Antibody Fv variants against a bacterial mRNA interferase

The target is a bacterial mRNA interferase, an enzyme that cleaves messenger RNA. Its modelled binding site is mostly strands and loops, mixing charged, polar and hydrophobic side chains.

Target sequence: MVLSKMLNKGDICLVNFNPAKKDEIGKLRPAIILSDNQDSTIFATVVVVPLSSLVIEDNQPYRYFISKRQALEKDSDACIYEIRSLSKSRVGDKIGSVTSSELEDIRQALCDLL

Starting Fv: VH: EVQLVQSGAEVKKPGASVKVSCKASGYTFTEYDMHWVRQAPGQGLEWIGYIDIDFVYTTYRRKFQGRVTMTADTSTSTVYMELSSLRSEDTAVYYCAREIYYDEDFPPDDYWGQGTLVTVSS VL: DVQVTQSPSSLSASVGDRVTITCRSSQSILENDGSTLLSWYLHKPGKAPQLLIYEISNRFSGVPDRFSGSGSGTDFTLTISSLQPEDFATYYCQQDLLSKWTFGQGTKVEIK

In silico complex, binder last:
């Protein structure tokens, strides 16, 4: 039985993206939590945006720059178009957080993609 | 061919530090995390921690936090594990092991270094 | 903090015997939870550990059919249907929870 985790919007956590096809990003990697844990215990999933250590300039709205912070030791891009819902059991340690302003920017980038 | 080649045996006194290396070849070094596992004489396998080489993130078993540091040098494809404040209980064979990925299309691979004996004695 | 307990700690057996080793985890393992994995390793003196079984019941490449794994929830079993001379070794179950590894204490299988 996996214990329920307290997750907050804007947390940067390690998230397990395995299993993956050979062309997909797999393994445990940083991701931004976009839905909060206040969704009740009925919802066993969480919405996340994975980070990539490959930083590509001027690639908005597909990617959003996240500077290194806390335990995130590398500047990264939030891969907006890789947004997905997955089980809370896939979410590991919190390693940092994004600001309210960054969350709003990410929300806007997602809206611009759609 | 994937290979993990570790540095040679070490003899240390209590209170010293040891730094064991694990040189990887035959694959893209940054795509796989590296774990460290040890076995003391007469004991079972004991996980120490891992390093995510790509994001430079480390996780250590609680009993080793504060005494272990894992680092990676991407220019030489080498991972290091340093253990400080050595005690006689730290006498063990230390192994590096590559993280196992599961792929729907391919079975996993299993790669370990040959082991490094670290002896801590007065 | 996951605890993994193996039983027995050692056993004596003859070539041809059926051997059963059990493993119990303090944390339940669900088949659809890709973040929690149960594996079995073989370890001989002077050699690195070798993967035998992954994801509870899948044999690793090259592992003979006499090795099988089973179980669910918190209870898992490694079975060797007919012990061979090369099978005298120490066996470990291993739980992987979000890349944090926990090994059982090991089960030494010795020749009788």

HC and LC mark the binder's heavy and light chains, each numbered sequentially. All structures and outcomes here are computed, and none has been checked by experiment.

1. HC Asp105→Phe replaces a CDR-H3 residue that forms a salt bridge with target Lys21. Predicted affinity turns out far lower than for the start. The variant cannot be placed reliably, but losing the charge pair and adding a bulky ring are plausible causes.

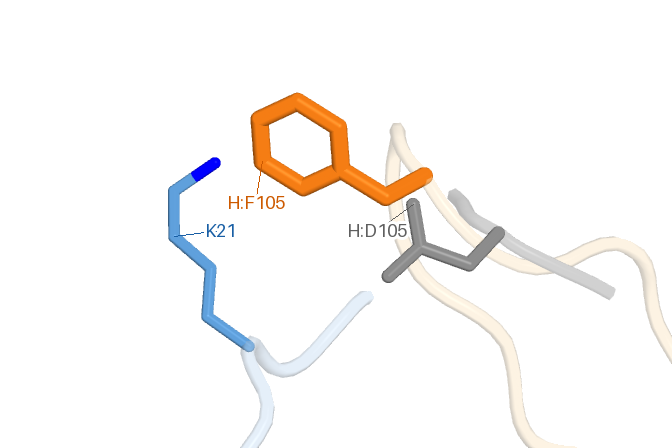
HC Asp105→Phe beside target Lys21, with the old side chain gray, the new one orange and the target residue blue. Throughout, dashed lines are the polar contacts of just the one model drawn; the text goes by what most predictions agree on, which may be fewer bonds.

2. LC Lys100→Asp reverses a CDR-L3 charge that pairs with target Asp93. The mutation is predicted to disfavor binding. No dependable binding geometry emerges, though an acid facing another acid would probably be repelled.

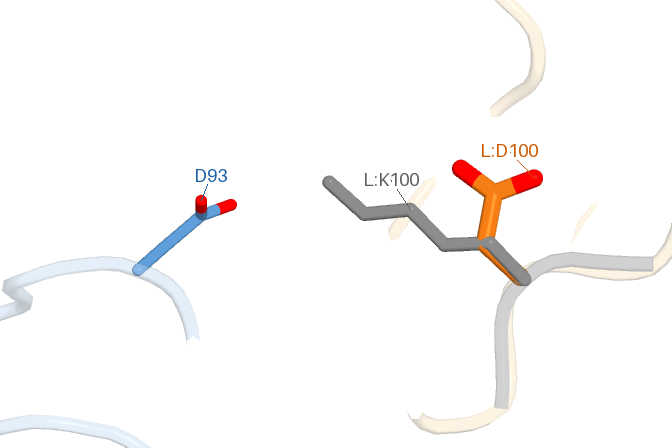
LC Lys100→Asp beside target Asp93.

3. HC Phe55→Leu alters a CDR-H2 residue nestled against target Arg29, Pro30, Leu51, Ser52 and Ser53. Judged against the running best, still the start, the effect is a large reduction in predicted binding. The new contacts are uncertain, but leucine probably cannot reproduce the fit of the flat ring.

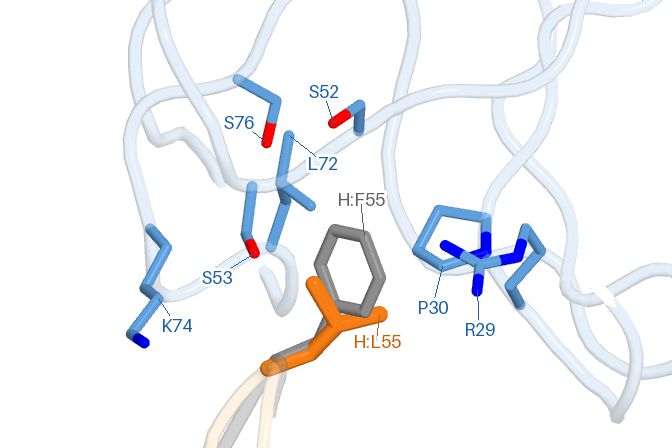
HC Phe55→Leu, overlaid on the earlier pose, with target residues including Arg29, Pro30, Ser52 and Ser53.

4. HC Tyr57→Phe removes the hydroxyl from a CDR-H2 residue that rests on target Leu14 and Ile95 and hydrogen-bonds to target Asp93. This leaves predicted affinity about as it is, and the start is retained. Phenylalanine keeps only the Leu14 contact, suggesting that the hydrogen bond adds little.

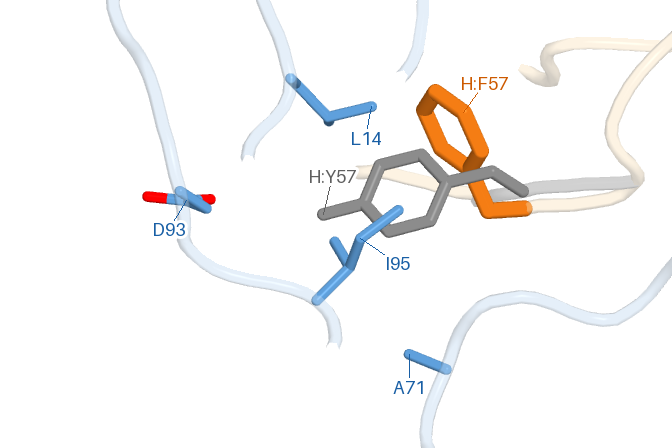
HC Tyr57→Phe with target Leu14, Ala71, Asp93 and Ile95.

5. LC Leu30→Pro changes a CDR-L1 residue with no persistent target contact. Predicted affinity comes out higher, and this variant becomes the running best. Proline also stays off the target, while HC Val56 loses its contact with target Lys74. The contacts do not explain the gain, although proline may stiffen the loop.

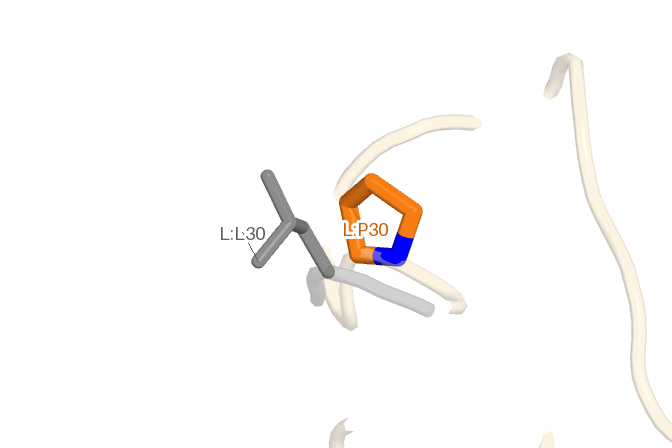
LC Leu30→Pro, with no target residue near enough to draw.

6. HC Asp54→His + HC Tyr57→Leu changes CDR-H2 twice. In the running best, the aspartate hydrogen-bonds to target Ser53 and meets target Lys74 through a salt bridge and a backbone hydrogen bond, while the tyrosine lies against target Leu14 and Ile95. The pair strongly disfavors modelled binding and is dropped. No trustworthy pose results. Losing the charge, the tyrosine ring or both could be responsible.

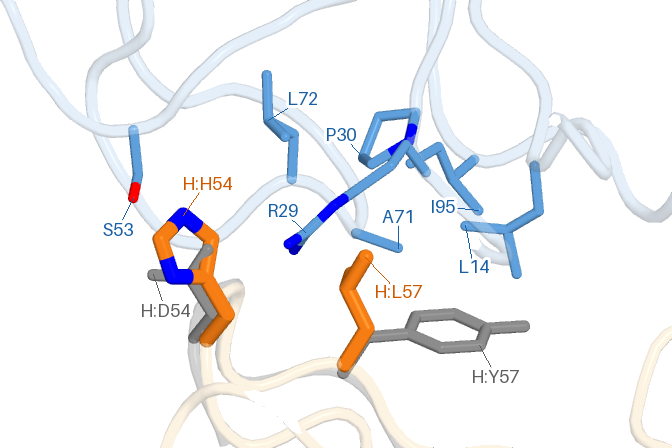
HC Asp54→His + HC Tyr57→Leu with target residues including Leu14, Ser53 and Ile95.

7. HC Glu31→Asp shortens a CDR-H1 acid that has no regular partner on the target. The effect on predicted binding is neutral, so the running best stands. Aspartate only grazes target Lys27, apparently too lightly to matter.

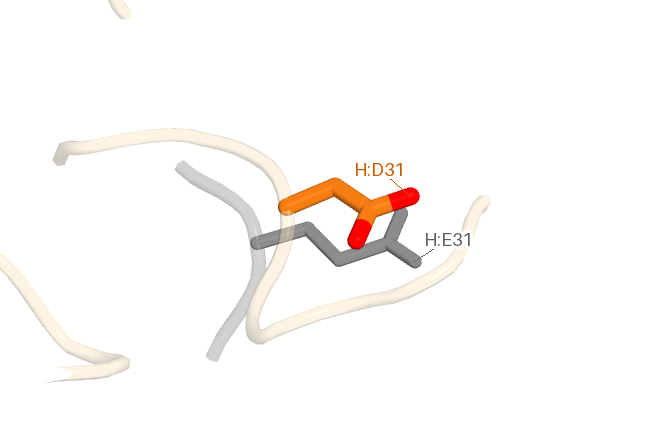
HC Glu31→Asp, with no target residue near enough to draw.

8. HC Phe55→Tyr adds a hydroxyl to the ring seated against target Arg29, Pro30 and Leu51 through Ser53. This greatly weakens predicted affinity, and phenylalanine stays. The complex is too uncertain for contacts to be read. Since leucine also fares badly, the site seems to need a ring yet lack room or a partner for the hydroxyl.

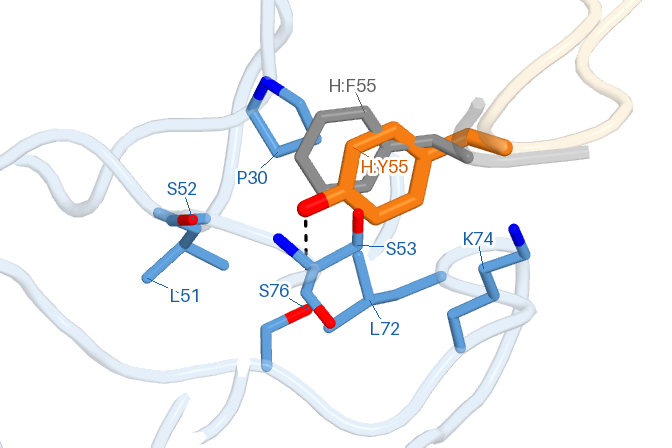
HC Phe55→Tyr with target residues including Pro30, Leu51, Ser52 and Ser53.

9. HC Asp52→Met replaces a CDR-H2 acid that forms a salt bridge with target Lys27. Predicted affinity turns out higher, making this the running best. Methionine lies against target Leu28, HC Val56 regains target Lys74, and LC Leu98 reaches target Asn16. Meanwhile HC Asp54 loses its hydrogen bonds to target Ser53 and Lys74, and HC Tyr101 leaves target Asn18. Hydrophobic packing may be worth more here than a charge pair, which must shed water to form.

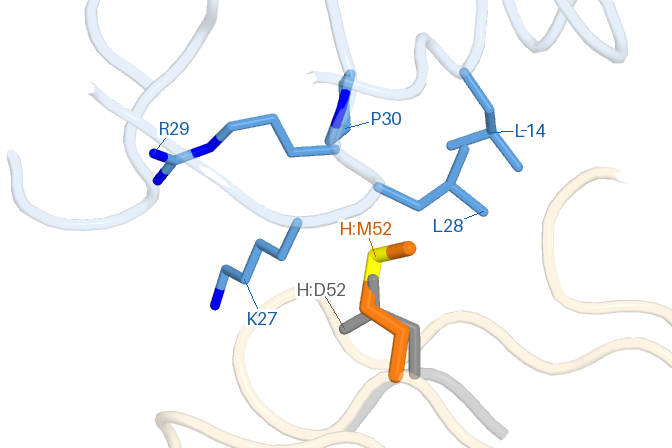
HC Asp52→Met with target Leu14, Lys27, Leu28, Arg29 and Pro30.

10. HC Glu99→Asp shortens a CDR-H3 residue that makes no consistent target contact. It has a neutral influence on computed binding and is not kept. Aspartate likewise finds no partner. HC Tyr101 picks up target Asn18 and Gly26 while LC Leu98 loses target Asn16, shifts that may offset each other.

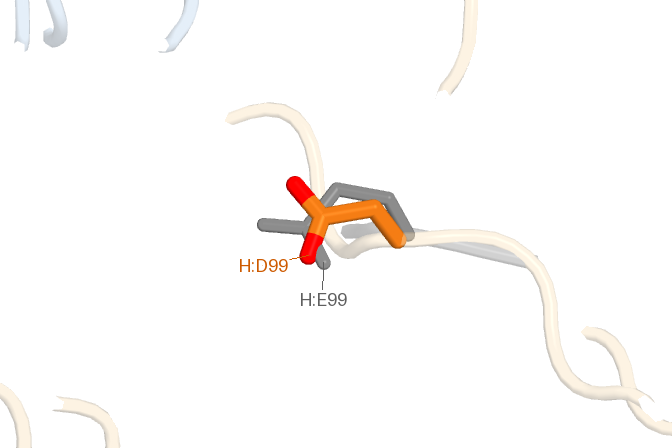
HC Glu99→Asp, with no target residue near enough to draw.

11. LC Ser35→Tyr enlarges a CDR-L1 residue that touches target Arg90. Against the running best, the predicted effect is neutral, and serine is retained. Tyrosine leans on target Pro19 instead, and LC Asp33 gains a salt bridge with target Arg90. However, target Asn16 loses its backbone hydrogen bond with LC Gly34 and its contact with LC Leu98, so gains and losses plausibly cancel.

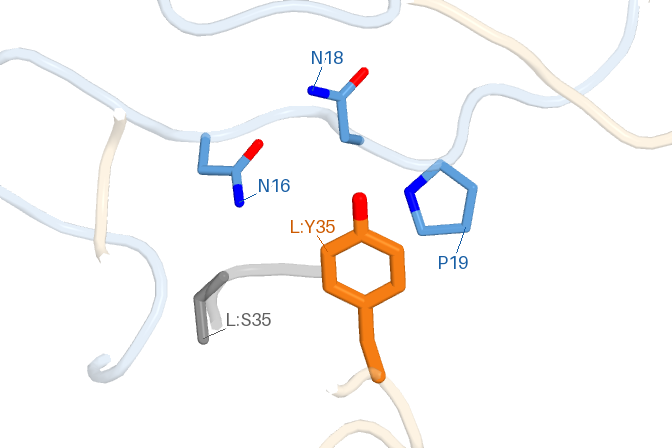
LC Ser35→Tyr, with the old binder overlaid on the new pose, near target Asn16, Asn18 and Pro19.

12. LC Ser35→Asn puts an amide in place of the same serine beside target Arg90. Expected affinity stays about level, and the running best is unchanged. Asparagine keeps that contact and adds hydrogen bonds to target Asn16 and Ser89, which may merely replace bonds to water.

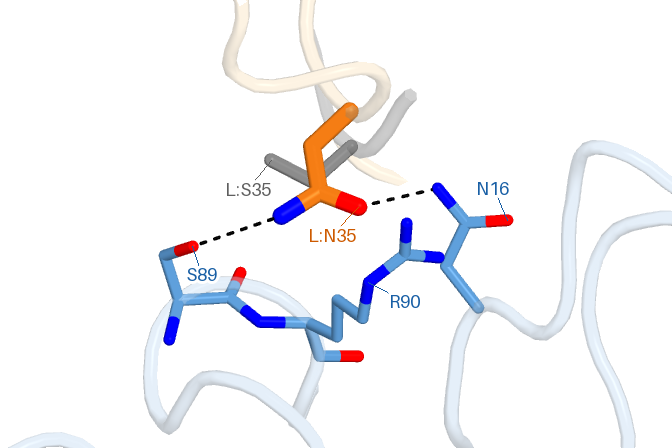
LC Ser35→Asn with target Asn16, Ser89 and Arg90.

13. LC Ser99→Val changes a CDR-L3 residue that just brushes target Leu28. Predicted affinity turns out lower, so serine stays. Valine sits more fully against Leu28, and HC Tyr101 gains target Gly26. These added contacts do not account for the loss; perhaps the branched side chain strains the loop.

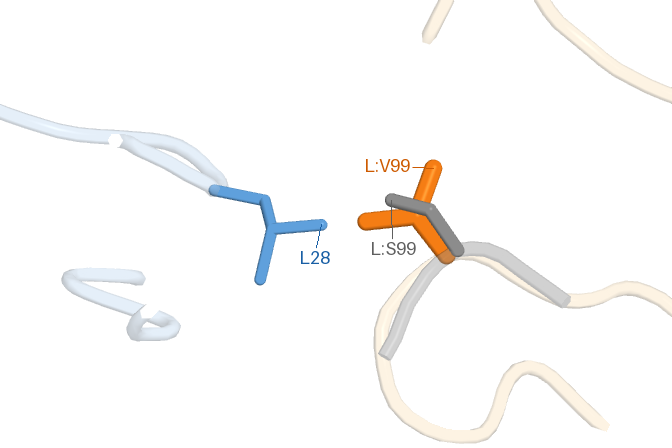
LC Ser99→Val beside target Leu28.

14. HC Tyr101→Arg + HC Tyr102→Val replaces CDR-H3 rings that contact target Lys27 and Pro19, respectively. The pair is predicted to favor binding and is carried forward. Arginine lies along target Asn18, and valine skims target Asn18 and Pro19. HC Asp33 gains a salt bridge with target Lys27, while LC Leu98 loses target Asn16. Removing the rings may free Lys27 for that pairing, but neither mutation can be credited alone.

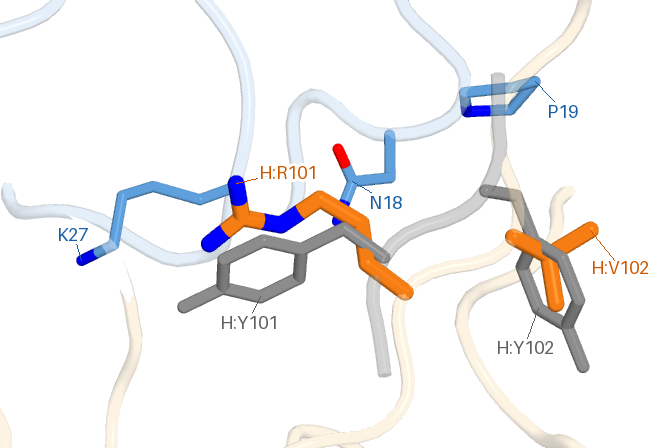
HC Tyr101→Arg + HC Tyr102→Val with target Asn18, Pro19 and Lys27.

The best design overall carries LC Leu30→Pro + HC Asp52→Met + HC Tyr101→Arg + HC Tyr102→Val. Its interface is modelled with confidence, and its predicted binding is far better than that of the start.

Final Fv: VH: EVQLVQSGAEVKKPGASVKVSCKASGYTFTEYDMHWVRQAPGQGLEWIGYIMIDFVYTTYRRKFQGRVTMTADTSTSTVYMELSSLRSEDTAVYYCAREIRVDEDFPPDDYWGQGTLVTVSS VL: DVQVTQSPSSLSASVGDRVTITCRSSQSIPENDGSTLLSWYLHKPGKAPQLLIYEISNRFSGVPDRFSGSGSGTDFTLTISSLQPEDFATYYCQQDLLSKWTFGQGTKVEIK

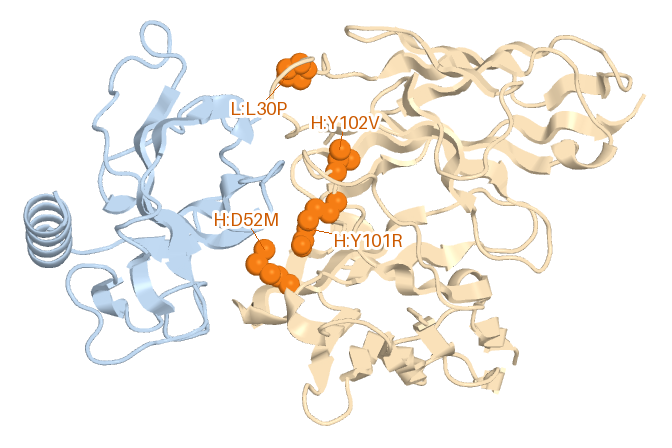
The final complex, with the target pale blue, the binder pale orange and the side chains that differ from the start as orange spheres.

The predictions favor a hydrophobic CDR-H2: phenylalanine at HC 55 against target Pro30, Leu51 through Ser53 and Leu72, methionine at HC 52 against target Leu28, and tyrosine or phenylalanine at HC 57 against target Leu14.

Around this patch they favor complementary charges. HC Asp33 and Asp54 pair with target Lys27, HC Glu104 with target Lys21, and LC Lys100 with target Asp93. HC Asp105 also appears worth keeping, although its salt bridge is absent from the final model. Proline at LC 30 is favored, as are arginine and valine together at HC 101 and 102. LC Asp33 and Gly34 supply hydrogen bonds and LC Leu98 meets target Arg90, while LC 35 accepts serine, asparagine or tyrosine.

The predictions argue against leucine or tyrosine at HC 55, phenylalanine at HC 105, aspartate at LC 100, valine at LC 99, and histidine at HC 54 combined with leucine at HC 57. Extra contacts alone do not ensure better predicted binding.